Designing a nanobody against the flagellar protein FliT

The target is FliT from Paucidesulfovibrio: MSSALELLEQATCTAQEEMRLLREGDLDGAAELARRREFLVAESWRLRDESVEKRMLEALQRLQDLHQGIVGEARRQREDVRQELQQLQGKRKRSVAYGSQRRHPGAGMPRFVNRMG

The starting nanobody, numbered sequentially rather than by an antibody scheme: QVQLQESGGGLVQAGGSLRLSCAASGTISSPAFSGWYRQAPGKERELVASIGDRGSTNYADSVKGRFTISRDNAKNTVYLQMNSLKPEDTAVYYCAVLSFRSGAGLGFNLYWGQGTQVTVSS

A model of the two together, with the target as the first chain:
Amino acid sequence: MSSALELLEQATCTAQEEMRLLREGDLDGAAELARRREFLVAESWRLRDESVEKRMLEALQRLQDLHQGIVGEARRQREDVRQELQQLQGKRKRSVAYGSQRRHPGAGMPRFVNRMG
Amino acid sequence: QVQLQESGGGLVQAGGSLRLSCAASGTISSPAFSGWYRQAPGKERELVASIGDRGSTNYADSVKGRFTISRDNAKNTVYLQMNSLKPEDTAVYYCAVLSFRSGAGLGFNLYWGQGTQVTVSS
């Protein structure tokens, strides 16, 4: 049994959970899973056996296709936040920065939510 | 976005030779894998030859000794030299390149070309 193919299956499962967290609006959780997925893919390639390369490339293609959906959902989530901030900005004549960095490690680091009040 | 373009296909008599080229439209940093696949009508796409990031090569048994893969990183081009061609080599040939650290959030990009037809007549 190929460890490399098992790691790619885990990466695919991780990507599916990443999508679920994005749909729930848990951007920090999704970012953590994205890092784990990247690690699993890199490790799978490091451990590859030539006998399974075709199957690995097929799995990587499927993961790439799934990731296009993840990017689309992340874009939609960012647009929803932007529209909410525009509504608040229109009421207060203030702007809130959004869409800069991925979440920094560490609990309690906001992802660009303006303070209330 | 980087795109791959195959060239060098065509019609050739059995025993003849062709050299396929796969050129990238931009720079692909440190490709982890470059390879050639082929797909005959009604068959699944199969790996023909590959070359890894350290230059190691792999060939399908059916082409060993006849085909040679090489890569010119300065030109972002992968080659497949095909000698002693046989009718069973007839297929659409696709190149593929895998690169890590070039995709935001995904960690890799897998690129495919559009394919080039190779037809070997008896």

All structures and binding effects here come from computation, not from experiment.

The first variant makes T57V, L98Q and L106F in the binder. T57 has no steady contact, L98 rests against the target's W45 and L60, and L106 against its Q64 and H67. Does this set favour binding or disfavour it? It is predicted to disfavour it strongly. No reliable pose emerges. Polar glutamine may suit the hydrophobic W45 and L60 poorly, though any of the three could be responsible.

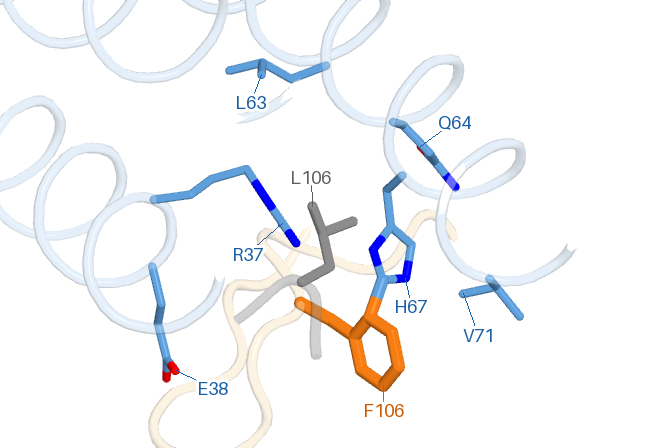
L106F near target Q64 and H67, with the old side chain gray, the new one orange and target residues blue. Dashes in these pictures mark polar contacts in a single prediction; a bond that most other predictions lack is treated as absent in the text.

Binder G107 grazes the target's E38, while F108 lies against its V41, L60, L63 and Q64. Would you expect G107A with F108Y to loosen the binder's hold? Yes, the predicted hold loosens, and the pose becomes uncertain. A hydroxyl may be unwelcome in this largely nonpolar patch, or alanine may restrict the loop.

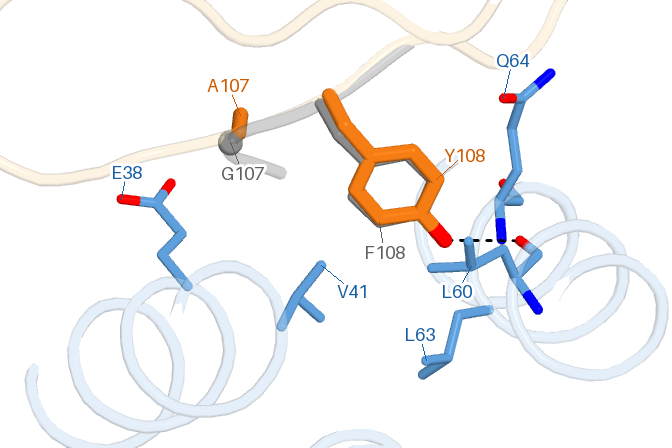
G107A and F108Y with target E38, V41, L60, L63 and Q64.

Binder S50 only brushes the target's E53, and F108 covers the patch around its V41 and L60. What do S50E and F108P do to affinity? They lower predicted affinity sharply, leaving no dependable pose. Glutamate could repel E53, while proline removes the aromatic ring and constrains the CDR3 backbone.

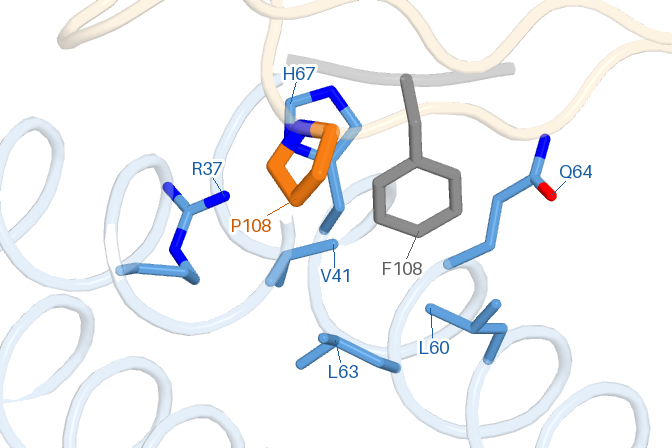
F108P with target V41, L60, L63 and Q64.

Binder S29 has no lasting contact, and N109 just reaches the target's Q64. Should you prioritize S29F with N109L when choosing binders to make? There is no particular reason to, as predicted binding is about the same. F29 finds no partner and L109 still only grazes Q64, so the added hydrophobic surface apparently goes unused. The starting design stays.

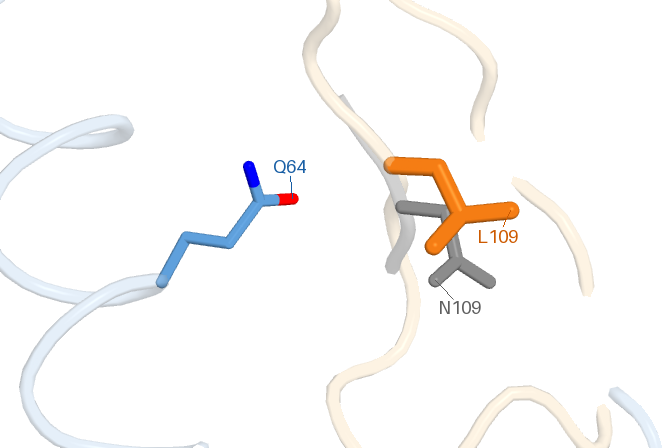
N109L beside target Q64.

Binder F33 sits against the target's W45, E53 and L57, while A104 makes no steady contact. If the design acquires F33Y and A104S, which way would binding move? Upward, the prediction says, and this becomes the best design so far. Y33 keeps the same neighbours, and S104 lightly touches target H67. Tyrosine may suit a site that mixes hydrophobic and acidic groups, but the contacts change too little to explain the gain.

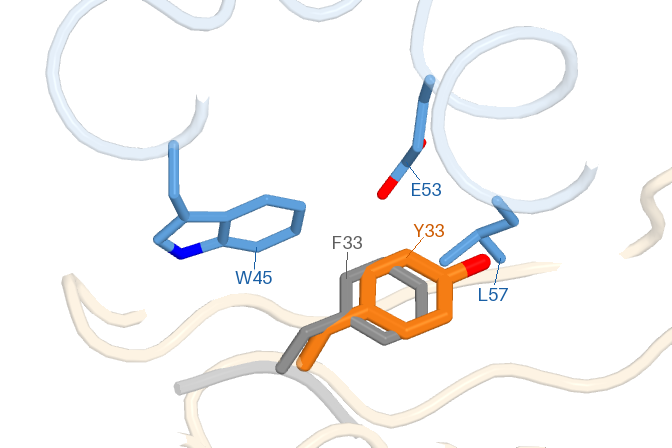
F33Y with target W45, E53 and L57.

Next come Y33F, N109F and L110D. Y33 lies against the target's W45, E53 and L57, and N109 skims its Q64. L110 contacts its L57, L60 and Q61, with a backbone hydrogen bond to Q64. Do these mutations favour binding or disfavour it? They heavily disfavour it in the model, which finds no convincing pose. F33 was compatible with the starting pose, so the likelier culprit is aspartate's charge beside the target's leucines.

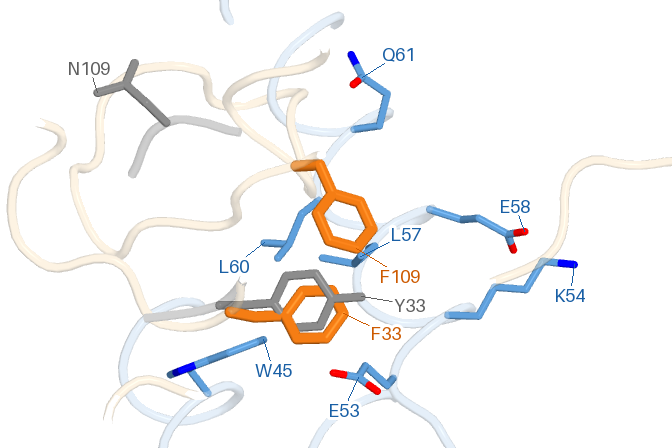
Y33F and N109F, laid onto the earlier pose, with target W45, E53, L57 and Q61.

Binder Y33 covers the target's W45, E53 and L57, and L106 meets its Q64 and H67. Would you expect Y33G with L106F to loosen the hold? Yes, the computed hold loosens greatly, and no pose is trustworthy. Glycine probably leaves a gap where the ring was, though F106 may also fit badly.

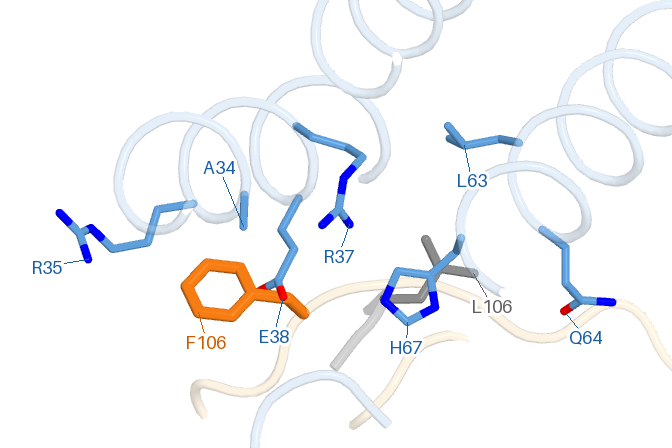
L106F, laid onto the earlier pose, near target E38, Q64 and H67.

Binder S30 has no steady partner, and binder R54 sits near the target's R48, another positive charge. What do S30N and R54D do to affinity? They raise predicted affinity, and both are carried forward. Neither new residue makes a stable contact, though binder W112 now reaches target L57. Relief of charge repulsion is a plausible reason, but S30N is not tested separately.

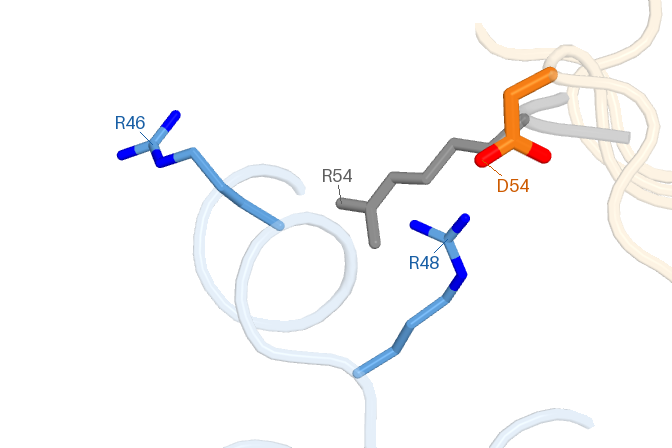
R54D near target R46 and R48.

In this design, binder F100 rests on the target's W45, and F108 on its V41, L60 and L63. Should you prioritize F100Y with F108Y? No, deprioritize the pair, because predicted binding falls. Y100 stays on W45. Y108 hydrogen-bonds to the backbone of L60 but gives up L63, which binder L106 picks up, and binder S104 loses a backbone hydrogen bond to target H67. Both variants containing F108Y do worse, suggesting that this patch prefers a plain phenyl ring.

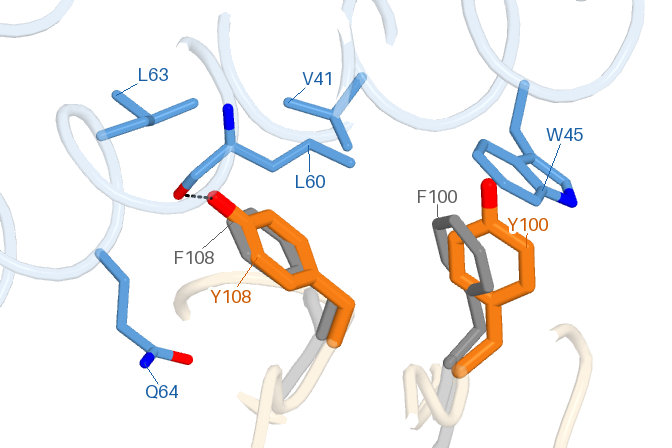
F100Y and F108Y with target V41, W45, L60 and L63.

Binder L106 lies along the target's Q64 and H67, and G107 is at the edge of its E38. If the best design so far acquires L106Q and G107Y, where would binding move? Probably nowhere, as the prediction stays about flat, and neither is kept. Q106 just brushes target E38 and A42, while Y107 settles against E38 and H67. Binder A32 gains contact with target W45, but S104 loses its bond to H67, and L110 and W112 leave target L57. Gains and losses seem to cancel.

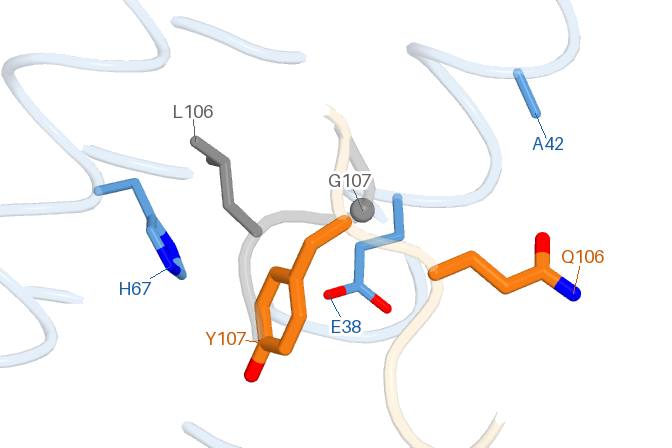
L106Q and G107Y with target E38, A42 and H67, the old binder laid onto the new pose.

Binder Y33, lying against the target's W45, E53 and L57, by now also hydrogen-bonds to E53. L98 touches the target's W45 and L60. Does Y33V with L98F favour binding or disfavour it? The pair is predicted to disfavour it severely, with no credible pose. Valine lacks tyrosine's reach and hydroxyl, and phenylalanine may crowd the space leucine filled.

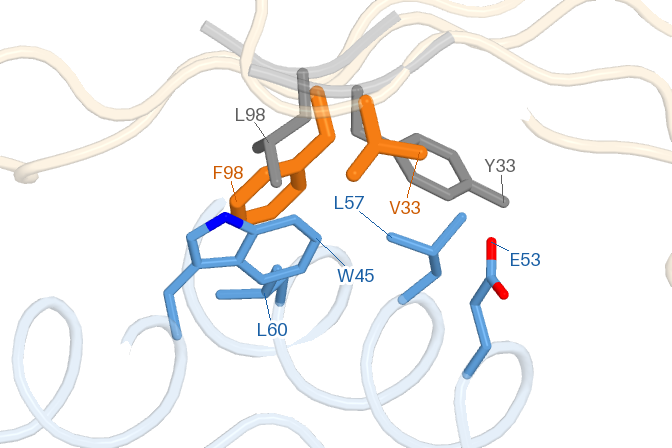
Y33V and L98F, laid onto the earlier pose, with target W45, E53, L57 and L60.

Another variant combines Y33T, at the ring bonded to target E53, with L106Y, at the leucine beside target Q64 and H67. Would you expect the hold to loosen? Yes, considerably, according to the model. T33 keeps W45 and a hydrogen bond to E53 but loses L57, and Y106 moves to target F39. The pose shifts, separating binder Y37 and R45 from target K54, and S104 from H67. A hydroxyl at 33 may not be enough without the ring, though Y106 could also drive the shift.

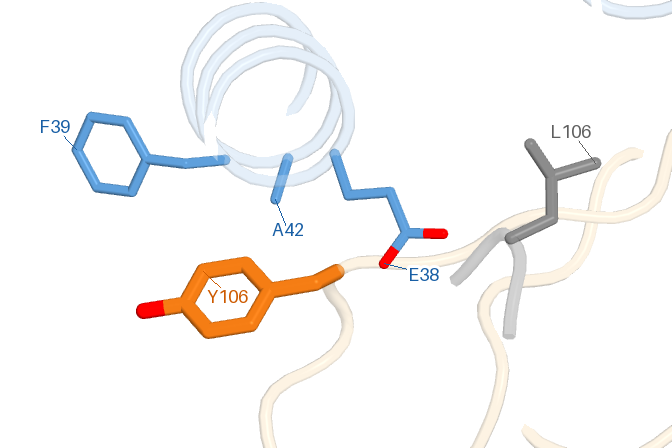
L106Y with target E38, F39 and A42, the old binder laid onto the new pose.

Binder S50 now hydrogen-bonds to the target's E53, and A96 is just within reach of its L57. What do S50L and A96W do to affinity? Predicted affinity drops steeply. L50 presses against E53 without bonding, W96 meets L57, and binder L47 gains target K54. However, K54 loses its salt bridge to binder E44 and its hydrogen bond to the backbone of binder R45, and S104's bond to target H67 goes too. The extra packing apparently cannot repay the lost polar interactions.

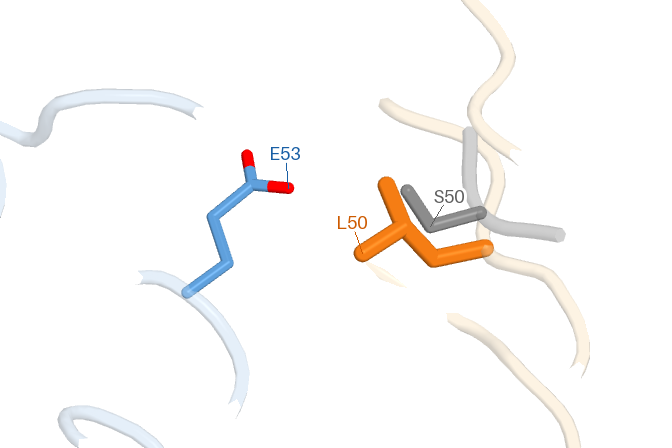
S50L beside target E53.

Binder Y33 spans the target's W45, E53 and L57, and S104 makes a backbone hydrogen bond with its H67. Should you prioritize Y33V with S104T? No, computed binding falls a long way. V33 retains only W45, and T104 merely grazes target E38. Binder A32 gains W45 and L98 gains L57, while W112 loses L57. Valine is probably too short to do tyrosine's job, although the lost H67 bond may contribute.

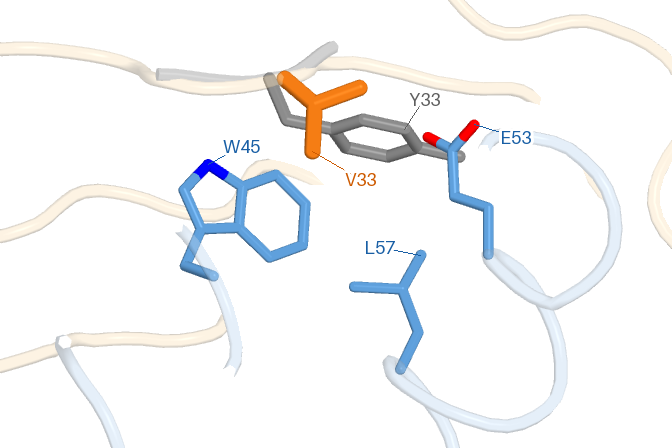
Y33V with target W45, E53 and L57.

Binder A32 lightly touches the target's W45, while Y33 and S50 both hydrogen-bond to its E53. If the best design so far acquires A32T, Y33V and S50L, which way would binding move? Far downward, the model suggests, and it cannot settle on a pose. Removing both hydroxyls plausibly leaves E53's charge poorly satisfied.

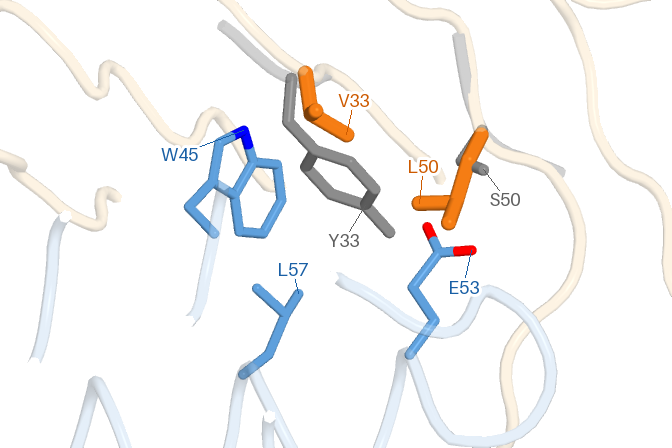
Y33V and S50L, laid onto the earlier pose, with target W45, E53 and L57.

Binder S104 bonds through its backbone with the target's H67. L110 does so with Q64, while contacting L57, L60 and Q61. Does S104H with L110I favour binding or disfavour it? It strongly disfavours predicted binding. H104 has no steady contact. I110 keeps its other partners but loses L57, as does binder W112. Isoleucine branches closer to the backbone, which may spoil the fit, though these modest changes hardly explain so large a fall.

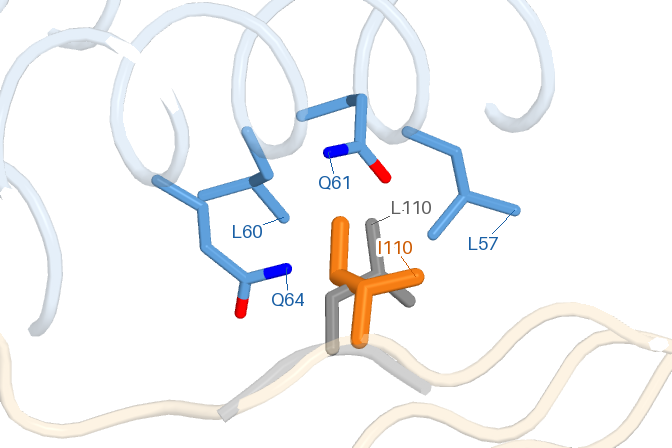
L110I with target L57, L60, Q61 and Q64.

Binder G52, S56 and R101 all lack steady target contacts. Would you expect G52Y, S56K and R101S to loosen the hold? No, the predicted hold tightens, and all three are kept. Y52 lies against the target's W45, R48 and E50 and hydrogen-bonds to E53. K56 and S101 find no stable partners, and S104 loses its bond to target H67. The new tyrosine is the likeliest source of the gain, though no variant isolates it.

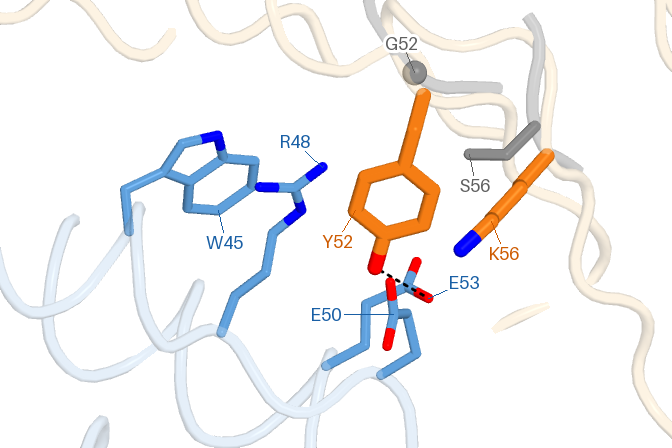
G52Y and S56K with target W45, R48, E50 and E53.

This last variant is the best overall, with a confidently modelled interface and predicted binding far better than at the start. It carries S30N, F33Y, G52Y, R54D, S56K, R101S and A104S.

Its sequence is: QVQLQESGGGLVQAGGSLRLSCAASGTISNPAYSGWYRQAPGKERELVASIYDDGKTNYADSVKGRFTISRDNAKNTVYLQMNSLKPEDTAVYYCAVLSFSSGSGLGFNLYWGQGTQVTVSS

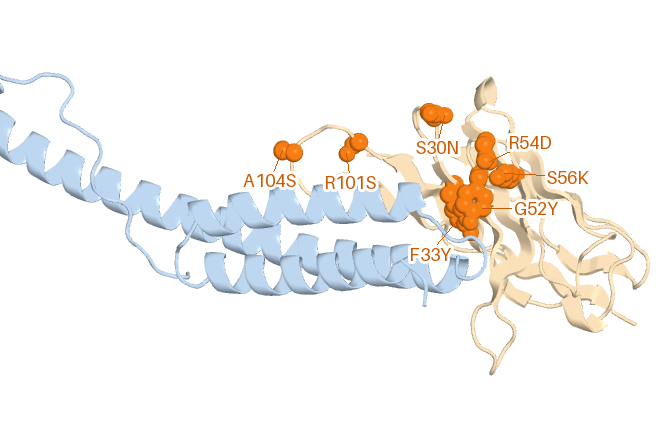
The final complex, with the target pale blue, the binder pale orange and side chains that differ from the start as orange spheres.

The predictions favour a binder that covers the hydrophobic face of FliT's helices and satisfies the charges beside it. Tyrosines at binder positions 33 and 52 pack against target W45 while bonding to E53, which binder S50 and N58 also engage. In CDR3, they favour keeping L98, F100, F108 and L110 over the target's V41, W45, L57, L60 and L63. In the framework, Y37, E44 and R45 hold target K54, and W112 bonds to target Q61.

The predictions argue against small residues at binder position 33, glutamate or leucine at 50, polar groups at 98, 108 or 110, aromatics at 106, and a positive charge at 54 near target R48. Every variant combines mutations, so each of these single-position preferences remains an inference.